The starting design is a 92-residue minibinder that lies against a DUF3304 domain-containing protein from the Telluria group, pairing one of its strands with a strand of the target.

Target sequence: MIDRELTNCRRRLLLMVSMLPILSSCEGAAMTVTLDVVFFNYLDRFIYDAYIDGKAGAVSAPYRKTGGASFSGVRLKLGPKTVTWRLDGPEGMPRNGEKVVAKNWLALADLAPDAEFLGVHIYPDETVELIPSRHYPVETEKGKAMAAGSLLGQLPTDLPG

Starting binder: MTIEKKDDYVLVTLPELDEDSEETYTATFTDDDLTVTVTVSGKKLNEDDGDPVIAGEYTRIVKDGDKEISRIDDEAFQAPASNPKAKFEVPQ

Structure prediction before any mutation:
């Protein structure tokens, strides 16, 4: 990416070349935010070592209709994100201990000034959705549908049992 | 430990914990006609190149009268030791 990788500064700095080293110091610093991170596990098995940019290390129970693993005060750089987790389950369950890397591209950008939370939604198809919010994160309709089916569709109830 | 219901989350403030000592705390509150019990088990962990954290797990039980209608077991949490506040979803 040419100068467009500097989106936060590109439009403002294009004509600020005459500014002294102050601009250089600004461009040298990565934007960092502090958010309360909540991991949502939509799989039918435990996950562990769930990280976003190597932070948190969550353990999360198999999908339920209630909250997820909560990590307060996580410092995250804006820009591309990597989310990984490890699969767990009863002894002998296939793929136990396997590290999974989110298949889709992820980025943390364009945050509202009052964002306080980051929902990290881990889906059974090995994709992730990052949803910043002012209020406590909630389950996505996608996650509910993938885990147990939608109440509006033909699928059964959200959880067996 | 103190527990406060906010509009869209429950705020748990952990007391000061000692390193390597796991402590367990339980608090209960009523939300409408439901009784919500939160149990937090955690300890202070020192990091070599980071600030100390409080880390552990929580269990949340929701009862309607004597009947348990919802349960979360051993869900992870972590908070900075300097601001030991954990936030959990309010049951619906």
């Amino acid at each position: 990416m040419i100068d467009r990788e500097l989106t936060n500064c590109r439009r403002r700095l294009l004509l600020m070349v005459s500014m002294l080293p102050i601009l250089s110091s600004c461009e040298g610093a990565a934007m960092t935010v502090t958010l309360d991170v909540v991991f949502f596990n939509y799989l039918d098995r435990f996950i562990y070592d769930a990280y976003i940019d190597g932070k948190a290390g969550a353990v999360s129970a198999p999908y339920r209709k209630t909250g997820g693993a909560s990590f307060s005060g996580v410092r995250l750089k804006l820009g591309p994100k990597t989310v990984t987790w490890r699969l767990d389950g009863p002894e002998g369950m296939p793929r136990n201990g396997e590290k999974v890397v989110a298949k889709n591209w992820l980025a943390l950008a364009d945050l509202a000034p009052d964002a306080e939370f980051l929902g990290v939604h881990i889906y059974p198809d090995e994709t992730v959705e990052l949803i910043p919010s002012r209020h406590y994160p909630v389950e996505t309709e996608k996650g509910k549908a993938m885990a147990a089916g939608s109440l509006l569709g033909q699928l059964p109830t959200d959880l067996p049992g | 430990m103190t527990i406060e219901k906010k509009d869209d989350y429950v705020l748990v403030t952990l007391p000061e914990l000692d390193e390597d000592s796991e402590e367990t705390y339980t608090a209960t509150f009523t939300d409408d006609d439901l009784t919500v019990t939160v149990t937090v088990s955690g300890k202070k962990l020192n990091e070599d190149d980071g600030d100390p954290v409080i880390a552990g797990e929580y269990t949340r039980i929701v009862k309607d009268g004597d009947k348990e209608i919802s349960r979360i077991d051993d869900e992870a949490f972590q908070a900075p030791a300097s601001n030991p506040k954990a936030k959990f979803e309010v049951p619906q």

Every structure and binding outcome here is a prediction, with no affinity measurement behind it.

On binder strand 7, Ala76 and Gln78 make backbone hydrogen bonds to target Ser70, while Glu75 reaches the target loop around Ser60. On strand 8, Lys87 meets target Asp36. Binder loop residues Asp8 and Tyr9 rest near target His135 and Tyr136. Each variant makes substitutions in the current lead, the best binder so far.

## Variant 1

Q: What does K87R+F88T do on strand 8?

A: Predicted binding is much weaker, and the variant cannot be placed reliably. Lys87 forms a salt bridge with target Asp36 and lies against target Phe117, whereas Phe88 only grazes target Tyr136. Arginine keeps the charge but changes the shape, and threonine removes an aromatic ring. Either could be responsible.

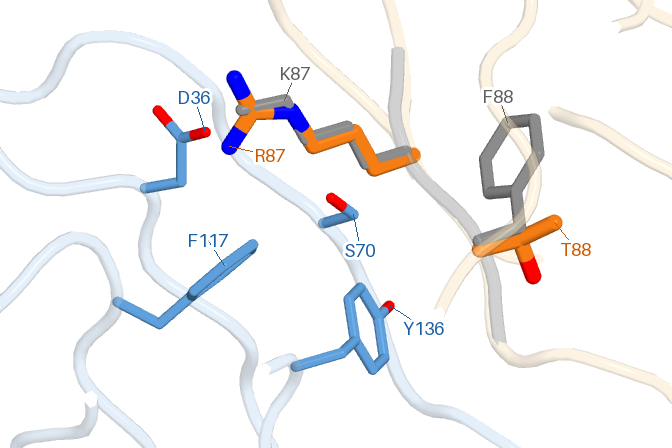
K87R+F88T is overlaid on the earlier pose, with old side chains gray, new ones orange, and target Asp36, Ser70, Phe117 and Tyr136 blue. Dashes in these pictures mark polar contacts in a single prediction; the text counts only contacts that most of the models share.

## Variant 2

Q: How does D73N+Q78P fare on strand 7?

A: Computed binding goes down sharply, leaving no dependable pose. Asp73 hardly meets the target, but Gln78 pairs its backbone with target Ser70 and Ser72. Proline lacks an amide hydrogen and plausibly breaks that pairing, though its effect is not isolated.

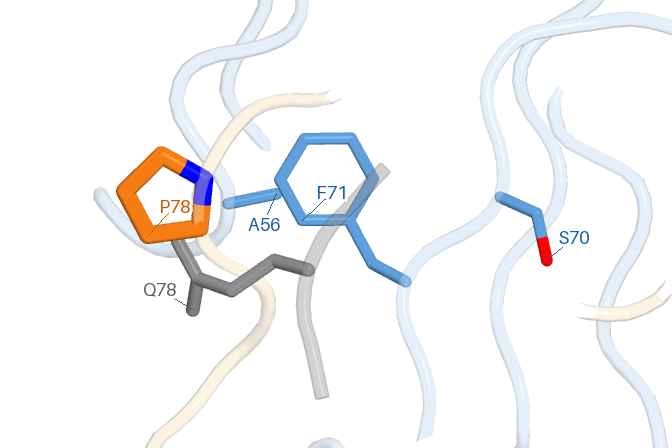
Q78P is overlaid on the earlier pose beside target Ala56, Ser70 and Phe71.

## Variant 3

Q: What happens with E75V, a hydrophobic replacement on strand 7?

A: Predicted affinity is higher, and this becomes the current lead. Glu75's hydrogen bonds to target Ser60, Ala61 and Ala69 and its salt bridge to target Arg64 give way to valine resting on target Gly67. The contacts do not explain the gain; valine's preference for strands may contribute.

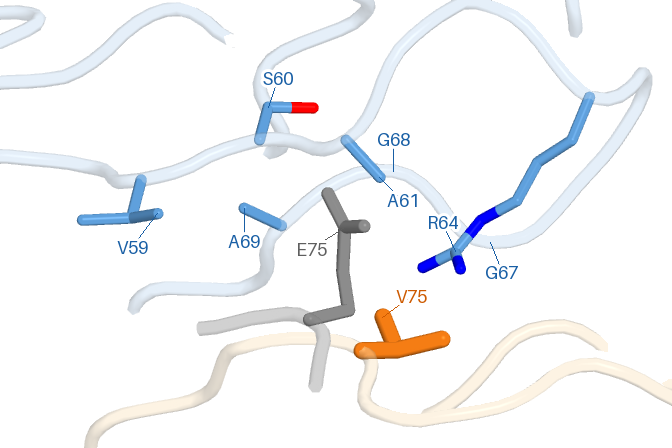
E75V appears with target Ser60, Ala61, Arg64, Gly67 and Ala69.

## Variant 4

Q: With Val75 in place, what does the neighbouring A76S do?

A: It is predicted to weaken binding, so Ala76 stays. Serine keeps the backbone pairing with target Ser70 and adds a hydrogen bond to the backbone of target Val59. Perhaps that bond does not repay the cost of stripping water from the hydroxyl in this setting.

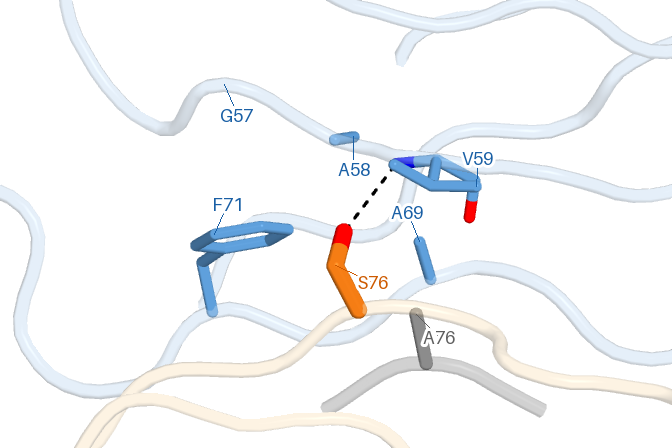
A76S is shown near target Ala58, Val59 and Phe71.

## Variant 5

Q: What follows from Y58I on strand 6?

A: Predicted affinity is far lower. In the current lead Tyr58 only brushes target Gly67, and isoleucine makes no lasting contact. So small a difference leaves the loss unexplained, although the ring might support the binder's own fold.

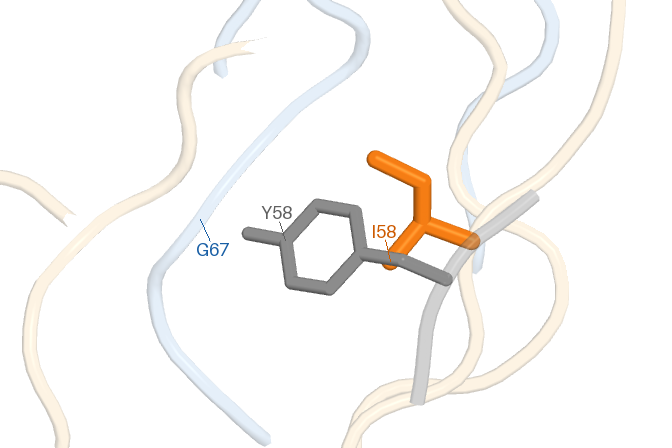
Y58I is shown beside target Gly67.

## Variant 6

Q: What does the combination V75E+A76S do?

A: Computed binding goes up, making this the current lead. Glu75 regains hydrogen bonds to target Ser60, Ala61 and Ala69. Ser76 pairs its backbone with target Val59 as well as Ser70 and rests against target Phe71. Binder Tyr58 again bonds to the backbone of target Gly68.

This design differs from the start only by A76S. Serine is therefore favored beside Glu75 although disfavored beside Val75, possibly because glutamate holds the target loop where serine can use it.

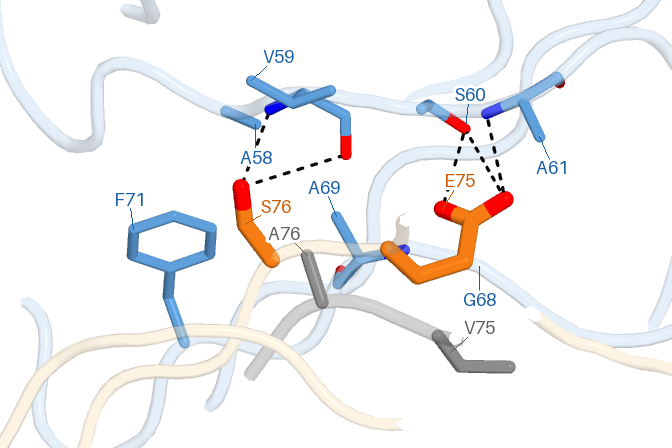
V75E+A76S appears with target Val59, Ser60, Ala61, Ala69 and Phe71.

## Variant 7

Q: How does E75W+A86T, spanning strands 7 and 8, compare?

A: Predicted binding is weaker. Tryptophan trades glutamate's hydrogen bonds for one to target Ser70 and packing against target Val38 and Gly67 through Ala69. The pose shifts, and binder Tyr58 and Ile72 lose contacts, suggesting the ring is awkward to accommodate. Position 86 stays peripheral, but a contribution from threonine cannot be excluded.

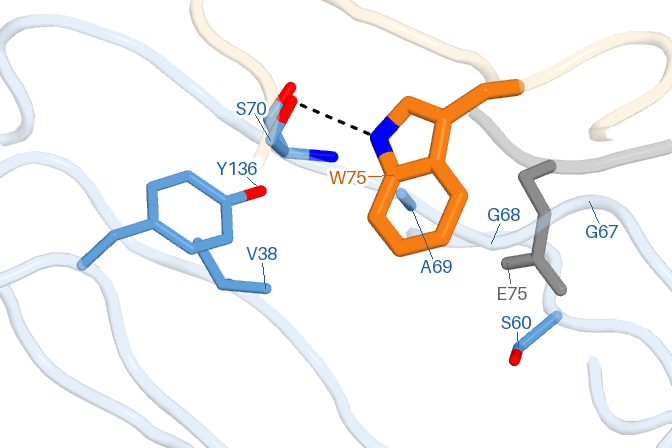
E75W is shown among target Val38, Ser60, Gly68 and Ser70.

## Variant 8

Q: What comes of Y58E, placing an acid on strand 6?

A: Computed binding goes down steeply. Tyrosine's hydrogen bond to the backbone of target Gly68 disappears, and glutamate finds no stable partner. A flexible, charged group apparently cannot stand in for the ring and its hydroxyl.

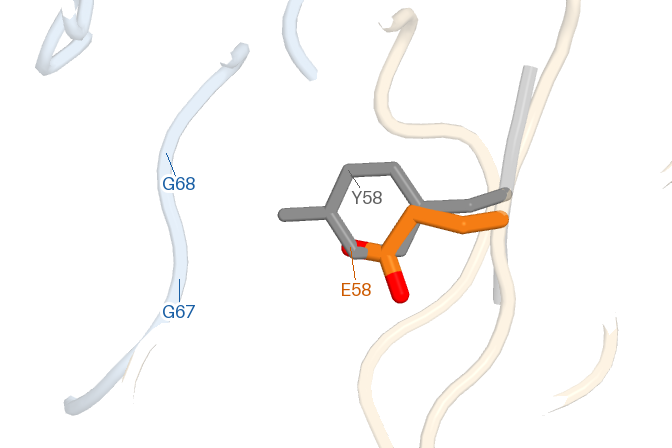
Y58E appears beside target Gly67 and Gly68.

## Variant 9

Q: What is the effect of N46P+D74N, in a binder loop and strand 7?

A: The pair is predicted to strengthen binding, and both enter the current lead. Binder position 46 has no persistent target contact before or after, while Asn74 lies against target Phe46 just as aspartate does. These contacts leave the gain unexplained. Proline might stiffen the loop, or a neutral amide might suit the aromatic neighbour better.

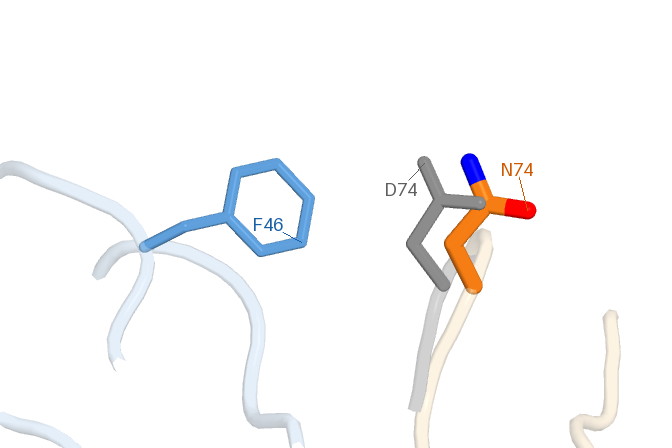
D74N is shown next to target Phe46.

## Variant 10

Q: How does strand 7 respond to E75L+S76W?

A: Predicted affinity is much lower. Leucine still touches target Gly68 and Ala69 but cannot make glutamate's side-chain hydrogen bonds. Tryptophan keeps the pairing with target Ser70 but loses serine's bonds to target Val59. Hydrophobic bulk seems a poor exchange for this polar network.

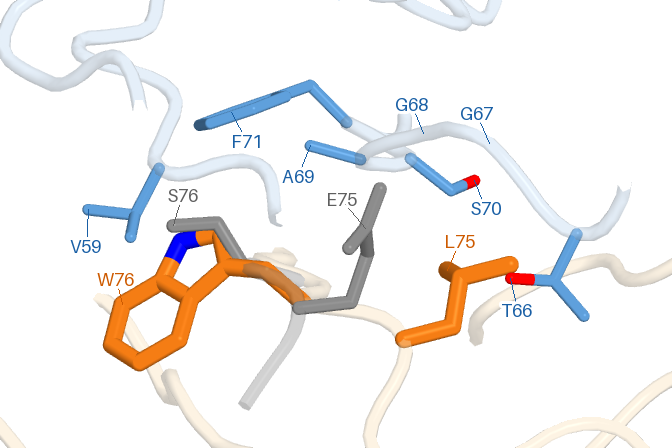
E75L+S76W appears with target Val59, Gly68, Ala69, Ser70 and Phe71.

## Variant 11

Q: What does trimming a strand 7 side chain with R71A do?

A: Predicted binding is essentially unchanged, and the current lead keeps Arg71. Arginine only skims target Lys65, and alanine only skims target Arg64 and Thr66, so this side chain appears to contribute little.

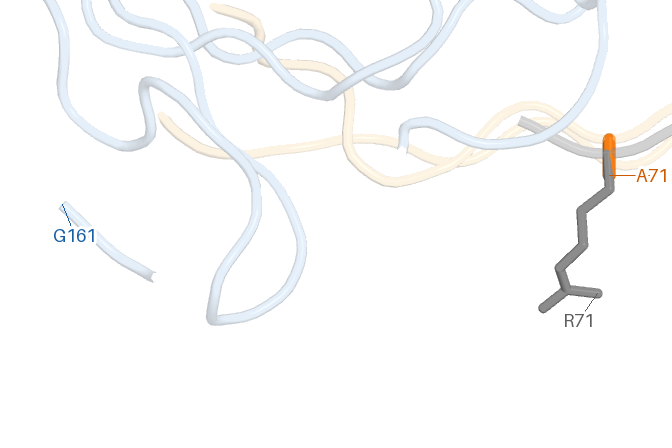
R71A is shown with target Gly161.

## Variant 12

Q: What happens when K87E+E89K swaps charges between strand 8 and the following loop?

A: Predicted binding is far weaker. The salt bridge to target Asp36 becomes a close approach of two negative charges, a likely penalty even though binder Lys85 picks up a bridge to that aspartate. Lys89 still lies against target Tyr136 but loses Glu89's backbone hydrogen bond, so both substitutions may matter.

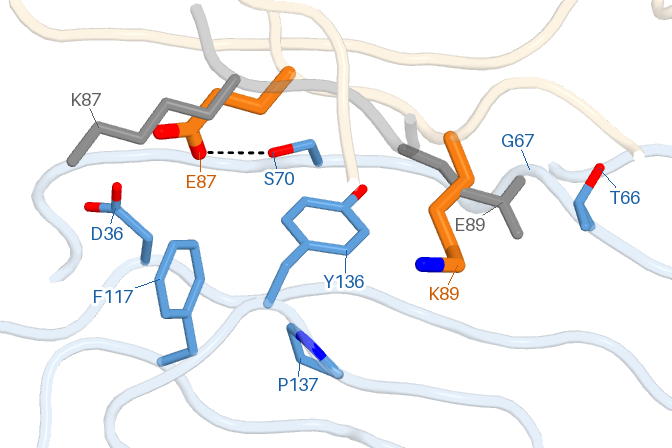
K87E+E89K appears with target Asp36, Ser70, Phe117 and Tyr136.

## Variant 13

Q: And K87Q alone, a neutral replacement?

A: It is predicted to weaken binding greatly, and no trustworthy pose emerges. Glutamine can form hydrogen bonds but no salt bridge with target Asp36. This single substitution shows that Lys87 matters, probably through its charge and its fit against target Phe117.

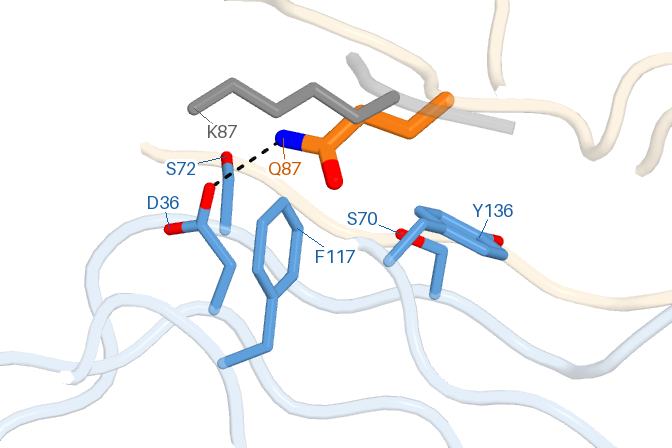
K87Q is overlaid on the earlier pose near target Asp36, Phe117 and Tyr136.

## Variant 14

Q: Where does E75N+F88M, on strands 7 and 8, take the design?

A: Computed binding goes down markedly. The shorter asparagine keeps only the bond to target Ala61, whereas glutamate also reaches target Ser60, Thr66, Gly68 and Ala69. Methionine gives up Phe88's packing against target Ser70. Both losses may contribute.

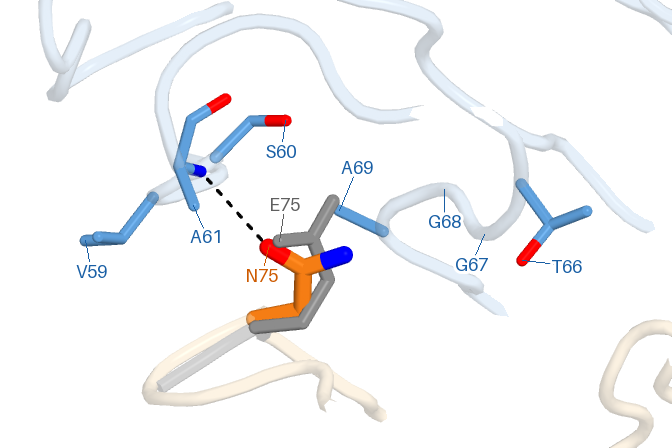
E75N is shown with target Ser60, Ala61, Thr66, Gly68 and Ala69.

## Variant 15

Q: What does S76D, adding a charge to strand 7, do?

A: Predicted affinity is far lower. Aspartate keeps a hydrogen bond to target Val59 but loses serine's backbone pairing with it, and binder Glu75 loses its bond to target Ser60. The larger, charged group may unsettle its acidic neighbour.

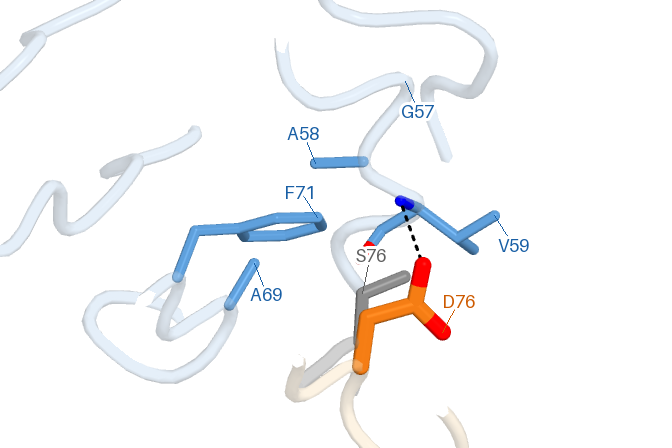
S76D appears near target Ala58, Val59 and Phe71.

## Variant 16

Q: How does Y58Q+I72N, placing amides on strands 6 and 7, turn out?

A: Predicted binding is much weaker. Glutamine loses tyrosine's bond to target Gly68, and asparagine scarcely reaches target Thr66 and Gly67, where isoleucine nestles. The result agrees with the other Tyr58 replacements, but the share due to I72N is unknown.

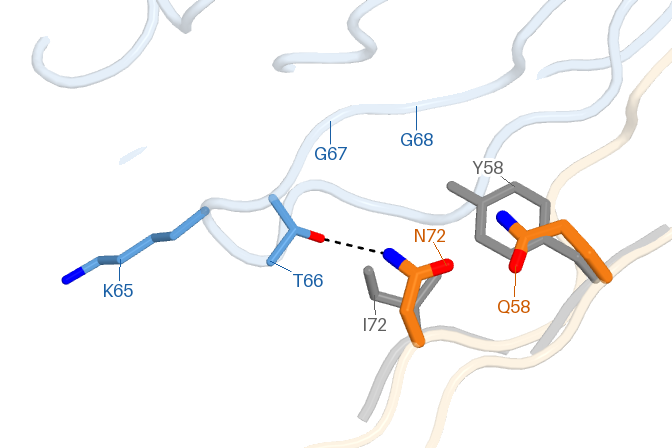
Y58Q+I72N is shown along target Lys65 through Gly68.

## Variant 17

Q: What about S76M, a longer, nonpolar side chain on strand 7?

A: Computed binding goes down substantially. Methionine touches target Ala58, Val59 and Phe71 as serine does, but the hydrogen bonds to Val59 vanish, and binder Glu75 loses its bond to target Ala61. Packing alone appears insufficient here.

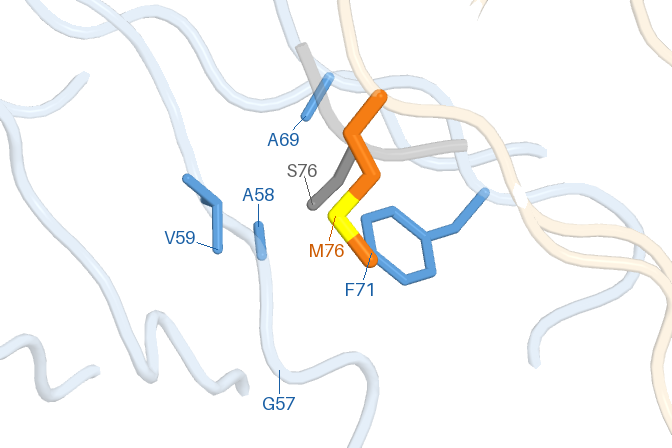
S76M appears among target Ala58, Val59 and Phe71.

## What the target wants

The best design is variant 9, carrying N46P+D74N+S76 in place of the starting residues, with Glu75 restored; in full, its substitutions are N46P+D74N+A76S. Its predicted binding is far stronger than the start's, and its interface is modelled with confidence.

Final binder: MTIEKKDDYVLVTLPELDEDSEETYTATFTDDDLTVTVTVSGKKLPEDDGDPVIAGEYTRIVKDGDKEISRIDNESFQAPASNPKAKFEVPQ

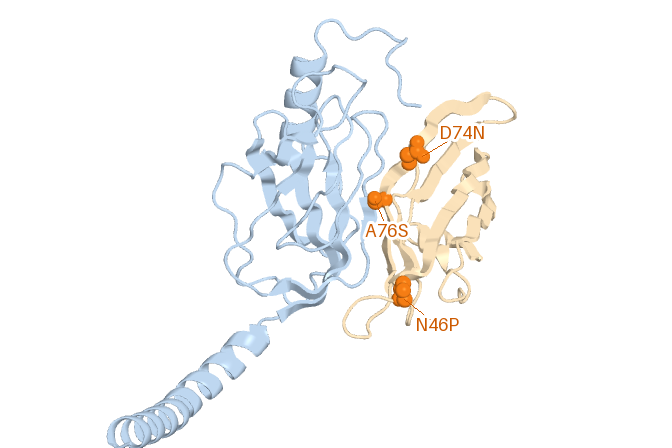
The final complex shows the target in pale blue and the binder in pale orange, with side chains that differ from the start as orange spheres.

The predictions favor a binder strand that pairs through positions 76 and 78 with target Val59, Ser70 and Ser72. They favor Glu75 and Ser76 together: a long acidic side chain bonding into the target loop, beside a small hydroxyl. They also favor lysine at 87 facing target Asp36 and tyrosine at 58 near target Gly68. Binder Pro46 and Asn74 are supported only as a pair, while Asp8 and Tyr9 make contacts whose importance is untested.

The predictions argue against neutralizing or reversing the charge at 87, replacing Tyr58, placing bulk or an acid at 76, and probably putting proline in the paired strand. Positions 75 and 76 are best judged together, since the preferred residue at each depends on the other.